# Redesigning a nanobody against an Advenella HMA domain

The target is the HMA (heavy metal associated) domain-containing protein from Advenella: MSTNVIKARVEGMTCDKCVAHVTHALESVPGVVSAQVSLAGASADIVASDSVTAQQLADTVKSAGYVLTV

The starting nanobody, numbered sequentially along its chain: QVQLVESGGGLVQAGGSLRLACIASGRTSSIDFMAWFRQAPGKEREFVAAINWIGGNAYYGESVKGRFTISRDNAKNTVYLQMNRLKPEDTAVYFCAALVGGFGLITSSSDLDFWGQGTQVTVSS

The predicted pose of the binder on its target:
Amino acid sequence: MSTNVIKARVEGMTCDKCVAHVTHALESVPGVVSAQVSLAGASADIVASDSVTAQQLADTVKSAGYVLTV
Amino acid sequence: QVQLVESGGGLVQAGGSLRLACIASGRTSSIDFMAWFRQAPGKEREFVAAINWIGGNAYYGESVKGRFTISRDNAKNTVYLQMNRLKPEDTAVYFCAALVGGFGLITSSSDLDFWGQGTQVTVSS
């Protein structure tokens, strides 16, 4: 089982509370090791097992009220 | 638009250390990530380490974690790979790579935009 590092776009964040919400959502996905979310960069660096799909990440972020794409 | 040149490779005994450098030139202001990959004979390129160019967060492959350290000097447009406690299985050509202006899977060689020519590291037993 390998880990991946993903740089993803995150839209809809406007403040530090938004960053925290996205971070917690991403880290809740089974197989995600860490997420470093950048408000200024509208992005996230995500470390996850190779079983975690881009769709899983996008879905959890959508449920939190934001948009993630890779 | 970005040129990458590696240096620092060579022959070293097991347990030894080497420090690789990769100097970026050209349109370097758009670099998002710098990474090291390696390729042993008959194998595919393997992710070694990456660094977020602006934020400085570093990421490592499992086989090198705890032994290798990636760092950057933005003033010199240079990324380094400090390789400690080298093992014969670390023998490979080491390539520097960059992600420029985009998003993607940093640990997949197919997603990186620019590559250096590589530098040989040989670890003797």
């Amino acid at each position: 089982m390998s880990t991946n590092v993903i740089k993803a776009r995150v839209e809809g964040m406007t403040c530090d509370k938004c960053v925290a919400h996205v971070t917690h959502a991403l880290e809740s996905v089974p197989g995600v090791v860490s997420a470093q979310v950048s408000l200024a960069g509208a992005s996230a660096d995500i470390v996850a097992s190779d079983s975690v799909t881009a769709q899983q990440l996008a879905d959890t972020v959508k449920s939190a009220g934001y948009v993630l794409t890779v | 638009q970005v040129q990458l040149v590696e240096s620092g490779g060579g022959l070293v005994q097991a347990g030894g250390s080497l420090r690789l450098a990769c100097i970026a030139s050209g349109r370097t202001s758009s670099i998002d990530f710098m990474a090291w990959f390696r390729q042993a004979p008959g194998k595919e390129r393997e992710f070694v380490a990456a660094i977020n160019w602006i934020g400085g967060n570093a990421y490592y492959g499992e086989s090198v974690k705890g032994r290798f350290t990636i760092s950057r000097d933005n003033a010199k447009n240079t990324v380094y790979l400090q390789m400690n406690r080298l093992k014969p299985e670390d023998t490979a050509v080491y390539f520097c790579a960059a992600l420029v202006g985009g998003f993607g899977l940093i640990t997949s060689s197919s997603d990186l935009d620019f590559w250096g020519q590589g530098t040989q590291v040989t670890v003797s037993s």

Every structure and binding outcome here is computed, not measured.

## Trial 1: Phe33 to Ile, Gly104 to Arg, Ile106 to Met

The predicted affinity of this variant falls far below that of the baseline, the best design so far. In the starting nanobody, Phe33 in CDR1 rests against the target's Lys7 and Asp45. In CDR3, Gly104 and Ile106 form backbone-to-backbone hydrogen bonds with the target's Lys7 and Val5, much as neighboring β-strands do. The variant has no reliable bound structure, and any of the three changes could be responsible. The starting design remains the baseline.

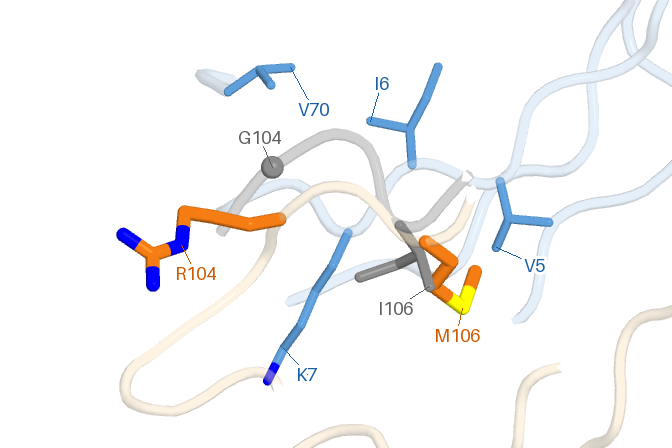
Gly104 to Arg and Ile106 to Met, overlaid on the baseline pose near Val5, Ile6 and Lys7, with old side chains gray, new ones orange and target residues blue. Only one of the repeated predictions is pictured each time, with dashes for its possible hydrogen bonds; the text counts only contacts that most of the models share.

## Trial 2: Asn57 to Ser, Tyr59 to Phe, Gly102 to Ala

Modelled binding trails the baseline by a wide margin. The binder's Asn57 and Gly102 only graze the target, at Gln36 and Lys7 respectively. Tyr59, in CDR2, does more: it lies against the target's Val5, Asp45 and Val47 and hydrogen-bonds to Asp45. Phe keeps the ring but lacks the hydroxyl, a plausible cost, though this trial cannot separate it from the other changes. The variant's placement is uncertain, and it is dropped.

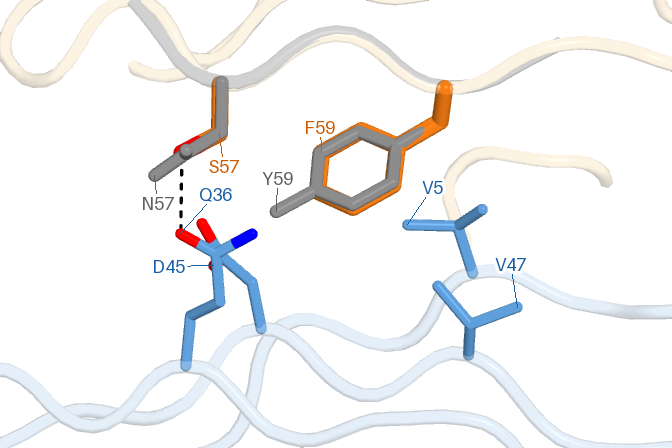
Tyr59 to Phe and Asn57 to Ser beside the target's Val5, Gln36, Asp45 and Val47.

## Trial 3: Tyr59 to Leu

The nanobody's predicted grip loosens sharply, and no dependable pose emerges. Leu is hydrophobic enough to suit the two target valines, but it has neither Tyr's flat ring nor a hydroxyl to offer Asp45. This mixed patch of greasy and charged residues seems to want a side chain that serves both. Tyr59 stays.

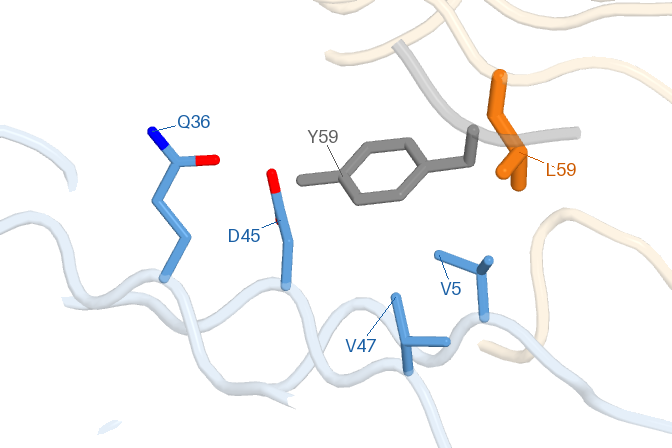
Tyr59 to Leu with the target's Val5, Gln36, Asp45 and Val47.

## Trial 4: Gly104 to Thr, Ile106 to Leu, Leu112 to Tyr

For predicted binding, this combination is very harmful. The binder's Leu112 has no lasting contact with the target, while Gly104 and Ile106 supply the backbone pairing with Lys7 and Val5. Thr adds a branched side chain where there was none, and Leu shifts the branch point of a residue that leans on Val5. Either might upset the pairing, but there is no trustworthy pose to check. None of the three is kept.

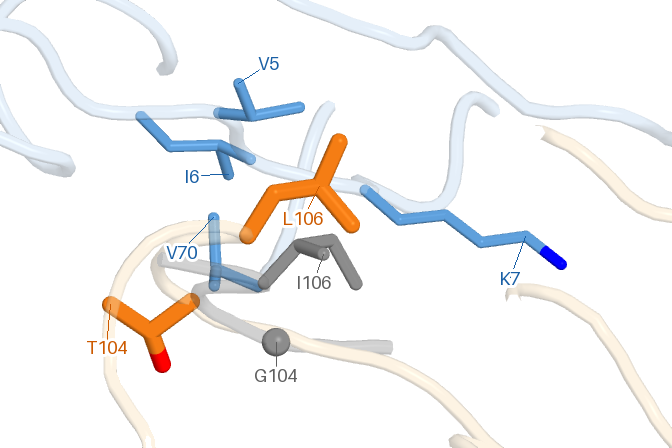
Gly104 to Thr and Ile106 to Leu, overlaid on the baseline pose by the target's Val5, Ile6 and Lys7.

## Trial 5: Leu105 to Met

With this change, binding is expected to stay about level with the baseline. Leu105 in CDR3 sits against the target's Asn4 and Ile6, and Met touches the same residues. Both are hydrophobic and similar in size, so this spot apparently tolerates some variation in shape. With nothing gained, the baseline keeps Leu.

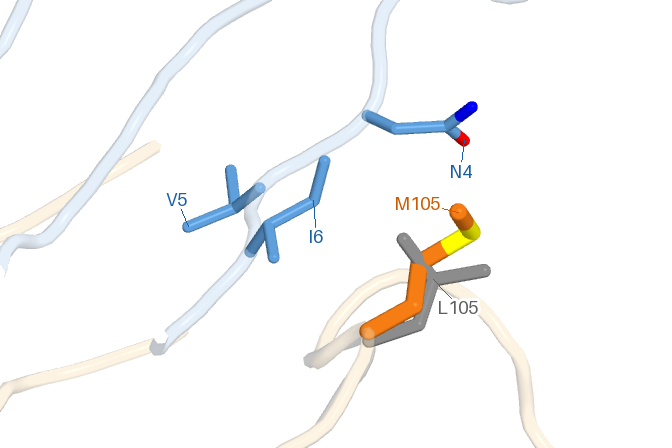
Leu105 to Met next to the target's Asn4, Val5 and Ile6.

## Trial 6: Leu99 to Asp, Ile106 to Leu, Leu112 to Tyr

The computed affinity drops far below the baseline's. Leu99 in CDR3 just brushes the target's Lys7. Asp could in principle pair with that lysine, but a charge replacing a hydrophobic residue at the base of the loop might also unsettle it. The other two changes repeat from trial 4, so they are suspects too. No convincing complex is predicted, and the baseline stands.

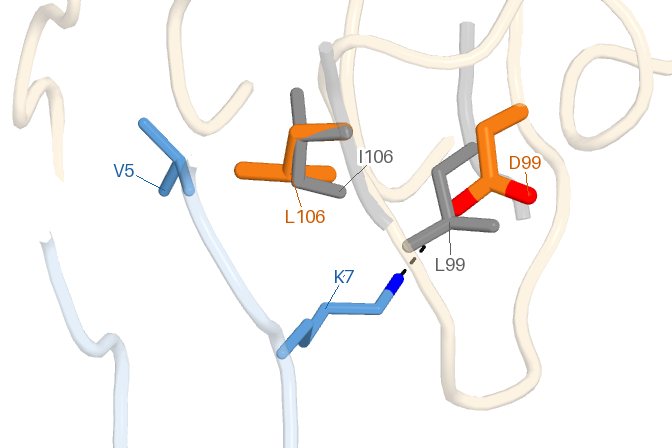
Ile106 to Leu and Leu99 to Asp near the target's Val5 and Lys7.

## Trial 7: Phe33 to Val

Predicted binding by the Val33 variant lags far behind the baseline, and its position on the target is unresolved. Phe33 offers a broad face to the target's Lys7 and Asp45. Val is also hydrophobic but much shorter, so it probably cannot cover the same surface. The same shortfall could apply to Ile in trial 1. Phe33 is retained.

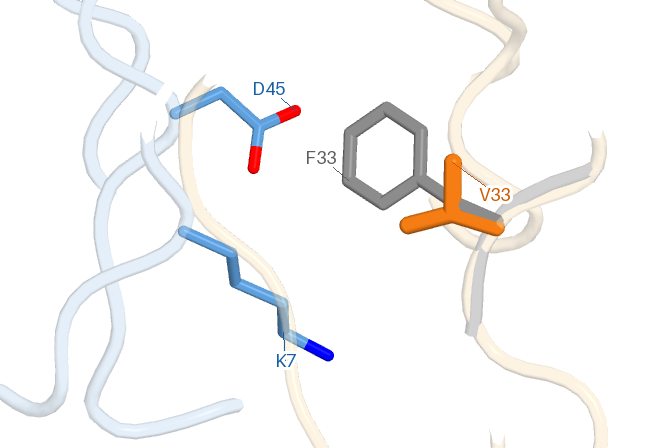
Phe33 to Val, overlaid on the baseline pose beside the target's Lys7 and Asp45.

## Trial 8: Gly104 to Ile

The modelled hold on the target weakens greatly, leaving no reliable pose. Gly104 bonds to the target's Lys7 through its backbone, which Ile could do in principle. But glycine fits into tight spaces and adopts backbone angles that other residues resist, and one or both properties probably matter here. Gly104 stays.

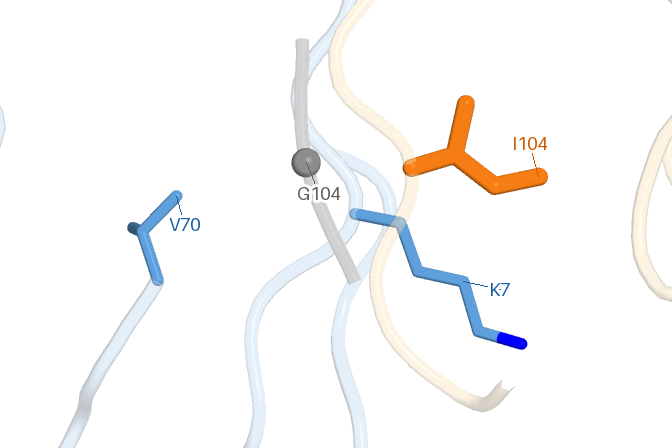
Gly104 to Ile, overlaid on the baseline pose near the target's Lys7 and Val70.

## Trial 9: Thr107 to Ala

This change is predicted to harm binding, though less severely than the earlier losses. Thr107 in CDR3 nestles against the target's Asn4 and Val5, hydrogen-bonding to Asn4 and to the backbone of Val5. Ala has no hydroxyl, so lost hydrogen bonding is a likely explanation, although the variant's pose is too uncertain to confirm it. The baseline is unchanged.

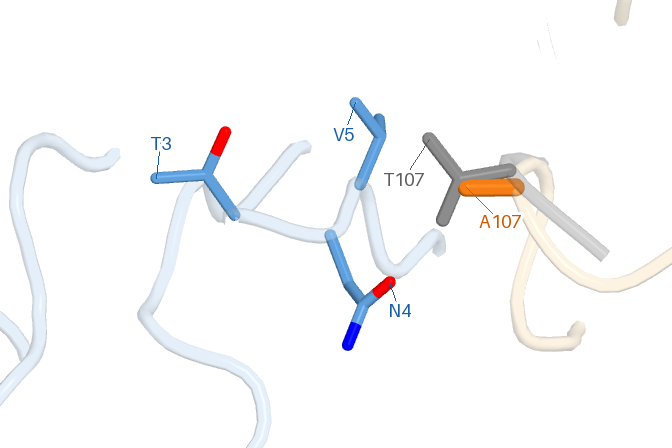
Thr107 to Ala by the target's Thr3, Asn4 and Val5.

## Trial 10: Phe103 to Thr

Binding is expected to increase relative to the baseline. Phe103 in CDR3 lies along the target's Lys7, Ala8 and Arg9. Thr keeps these contacts and adds Val70. Nearby, the binder's Ile106 picks up the target's Lys7, while Leu105 loses touch with Ile6. The loop seems to settle a little differently, and a hydroxyl may suit these charged surroundings better than a purely hydrophobic ring. The Thr103 variant becomes the baseline.

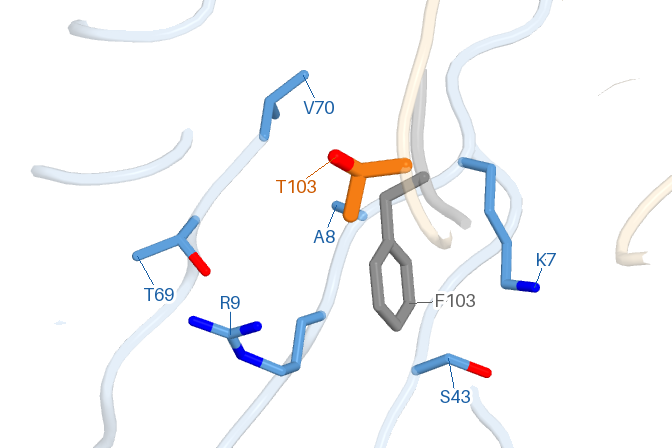
Phe103 to Thr among the target's Lys7, Ala8, Arg9 and Val70.

## Trial 11: Thr103 to Tyr, Leu105 to Tyr, Thr107 to Ser

The predicted affinity far exceeds that of the baseline. Tyr103 touches the same target residues as Thr did and still carries a hydroxyl. Where Leu105 reached only Asn4, Tyr105 also covers the target's Ile6 and Val70, a hydrophobic surface suited to a broad ring. Ser107 preserves Thr's contacts and adds a backbone-to-backbone hydrogen bond with Val5. The binder's framework residue Phe47 now meets Val5 as well.

Wider packing and more complete backbone pairing could both contribute, but no single change can take the credit. All three enter the baseline.

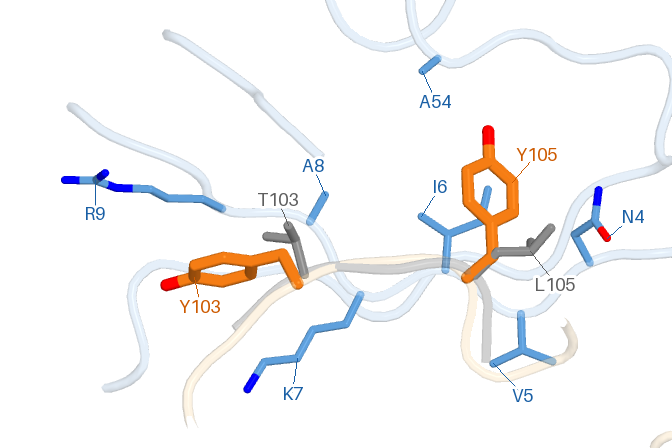
Thr103 to Tyr and Leu105 to Tyr along the target's strand from Asn4 to Arg9.

## Trial 12: Gly104 to Phe

Computed binding falls far short of the new baseline, and the variant finds no well-defined placement. Gly104, now flanked by two tyrosines, still pairs with the backbone of the target's Lys7. As with Ile, a side chain here probably crowds the interface or bends the loop out of register. The baseline keeps Gly.

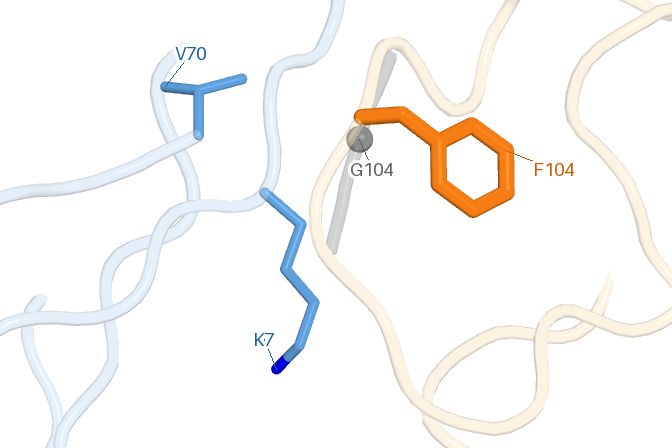
Gly104 to Phe near the target's Lys7 and Val70.

## Trial 13: Gly104 to Ser, Tyr105 to Ile, Ile106 to Arg

The predicted grip slackens dramatically. This trial rewrites three consecutive residues on the target's strand. Ser adds a small side chain at the glycine, Ile removes the ring covering Ile6 and Val70, and Arg puts a positive charge where Ile106 touched the target's Val5 and positively charged Lys7. Each is a plausible liability, and no credible pose helps to rank them. All are discarded.

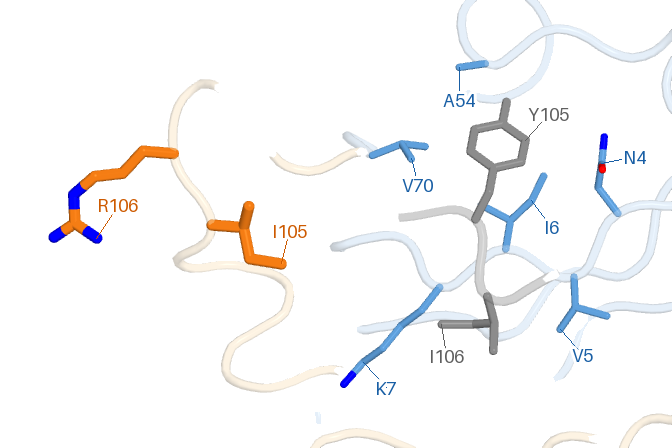
Tyr105 to Ile and Ile106 to Arg, overlaid on the baseline pose near the target's Asn4 to Lys7 and Val70.

## Trial 14: Tyr105 to Arg

For modelled binding, this change is highly damaging. The variant still docks, but Arg105 keeps only the contact with the target's Asn4, giving up Ile6 and Val70. Leu also touched only Asn4 after trial 10, so lost contacts may not be the whole story: a charged group is probably a poor neighbor for this hydrophobic patch. Tyr105 stays.

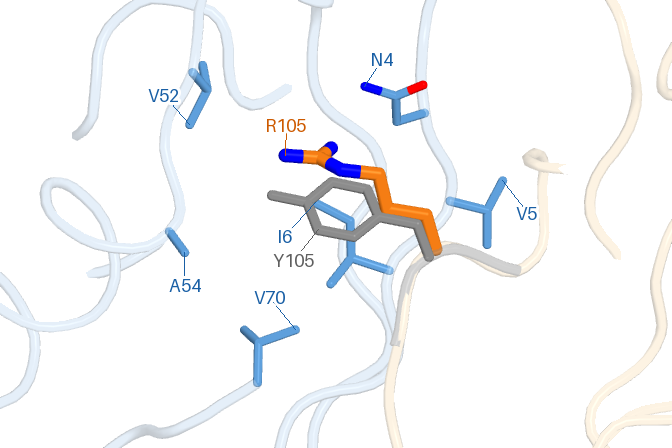
Tyr105 to Arg with the target's Asn4, Ile6, Ala54 and Val70.

## Trial 15: Tyr59 to Arg, Gly104 to Tyr, Tyr105 to Trp

Binding is expected to decrease steeply from the baseline, with no dependable complex. Arg59 could pair with the target's Asp45 but gives up the ring against Val5 and Val47. Tyr104 adds bulk where Ile and Phe each fared badly alone, which may be enough to explain the result. The trial therefore says little about whether Trp105 could suit Ile6 and Val70. Nothing is carried forward.

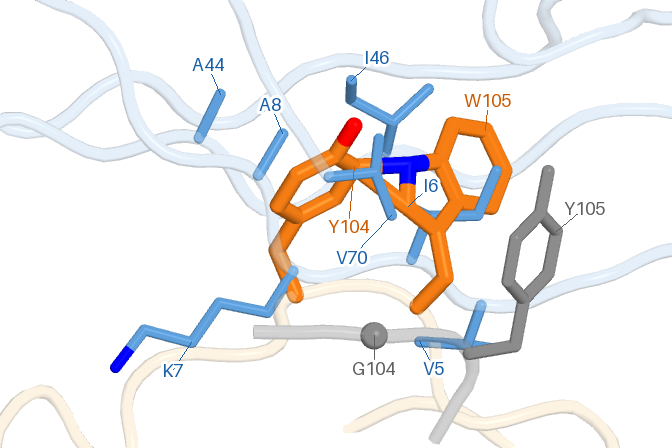
Gly104 to Tyr and Tyr105 to Trp, overlaid on the baseline pose near the target's Val5 to Ala8 and Val70.

## Trial 16: Asp32 to Trp, Leu99 to Ile, Ser107 to Lys

The predicted affinity is far lower than the baseline's. Trp cannot reproduce the salt bridge between Asp32 in CDR1 and the target's Lys7. Lys107 replaces a compact hydroxyl-bearing residue at the target's Asn4 and Val5 with a long, charged one. Leu99 to Ile looks milder, at the fringe of Lys7, but the effects cannot be separated and the pose is unreliable. The baseline holds.

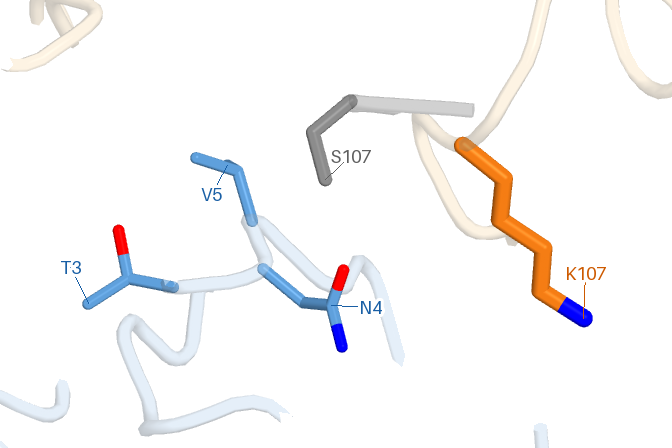
Ser107 to Lys, overlaid on the baseline pose by the target's Thr3, Asn4 and Val5.

## The final design

The best design comes from trial 11 and differs from the start by Phe103 to Tyr, Leu105 to Tyr and Thr107 to Ser. It is predicted to bind far better than the starting nanobody, with a confidently modelled interface.

Its sequence: QVQLVESGGGLVQAGGSLRLACIASGRTSSIDFMAWFRQAPGKEREFVAAINWIGGNAYYGESVKGRFTISRDNAKNTVYLQMNRLKPEDTAVYFCAALVGGYGYISSSSDLDFWGQGTQVTVSS

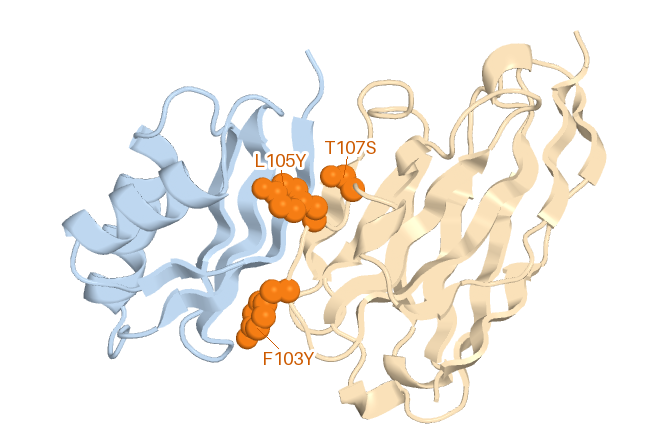
The final complex, with the target pale blue, the binder pale orange and the side chains that differ from the start as orange spheres.

## What this target wants from a binder

The predictions favor a CDR3 that runs along the target's strand from Asn4 to Arg9, pairing backbones through binder positions 104, 106 and 107. They favor Gly at 104, since every variant replacing it fares much worse, and a small hydroxyl-bearing residue, Ser or Thr, at 107. Ile106 is the safe choice against Val5 and Lys7, though it is never changed alone.

There is more freedom at binder positions 103 and 105. Thr beats Phe at 103, Met matches Leu at 105, and the best predicted combination has Tyr at both alongside Ser107.

Outside CDR3, the models favor Phe33 against the target's Lys7 and Asp45, and Tyr59 across Val5, Asp45 and Val47. The final interface also uses Asp32's salt bridge to Lys7, Asn52's hydrogen bond to Asp45 and Phe47's contact with Val5, none of them tested individually.

The predictions argue against adding a side chain at 104, putting Arg at 105, removing the hydroxyl at 107, or trading the rings at 33 and 59 for smaller aliphatic side chains.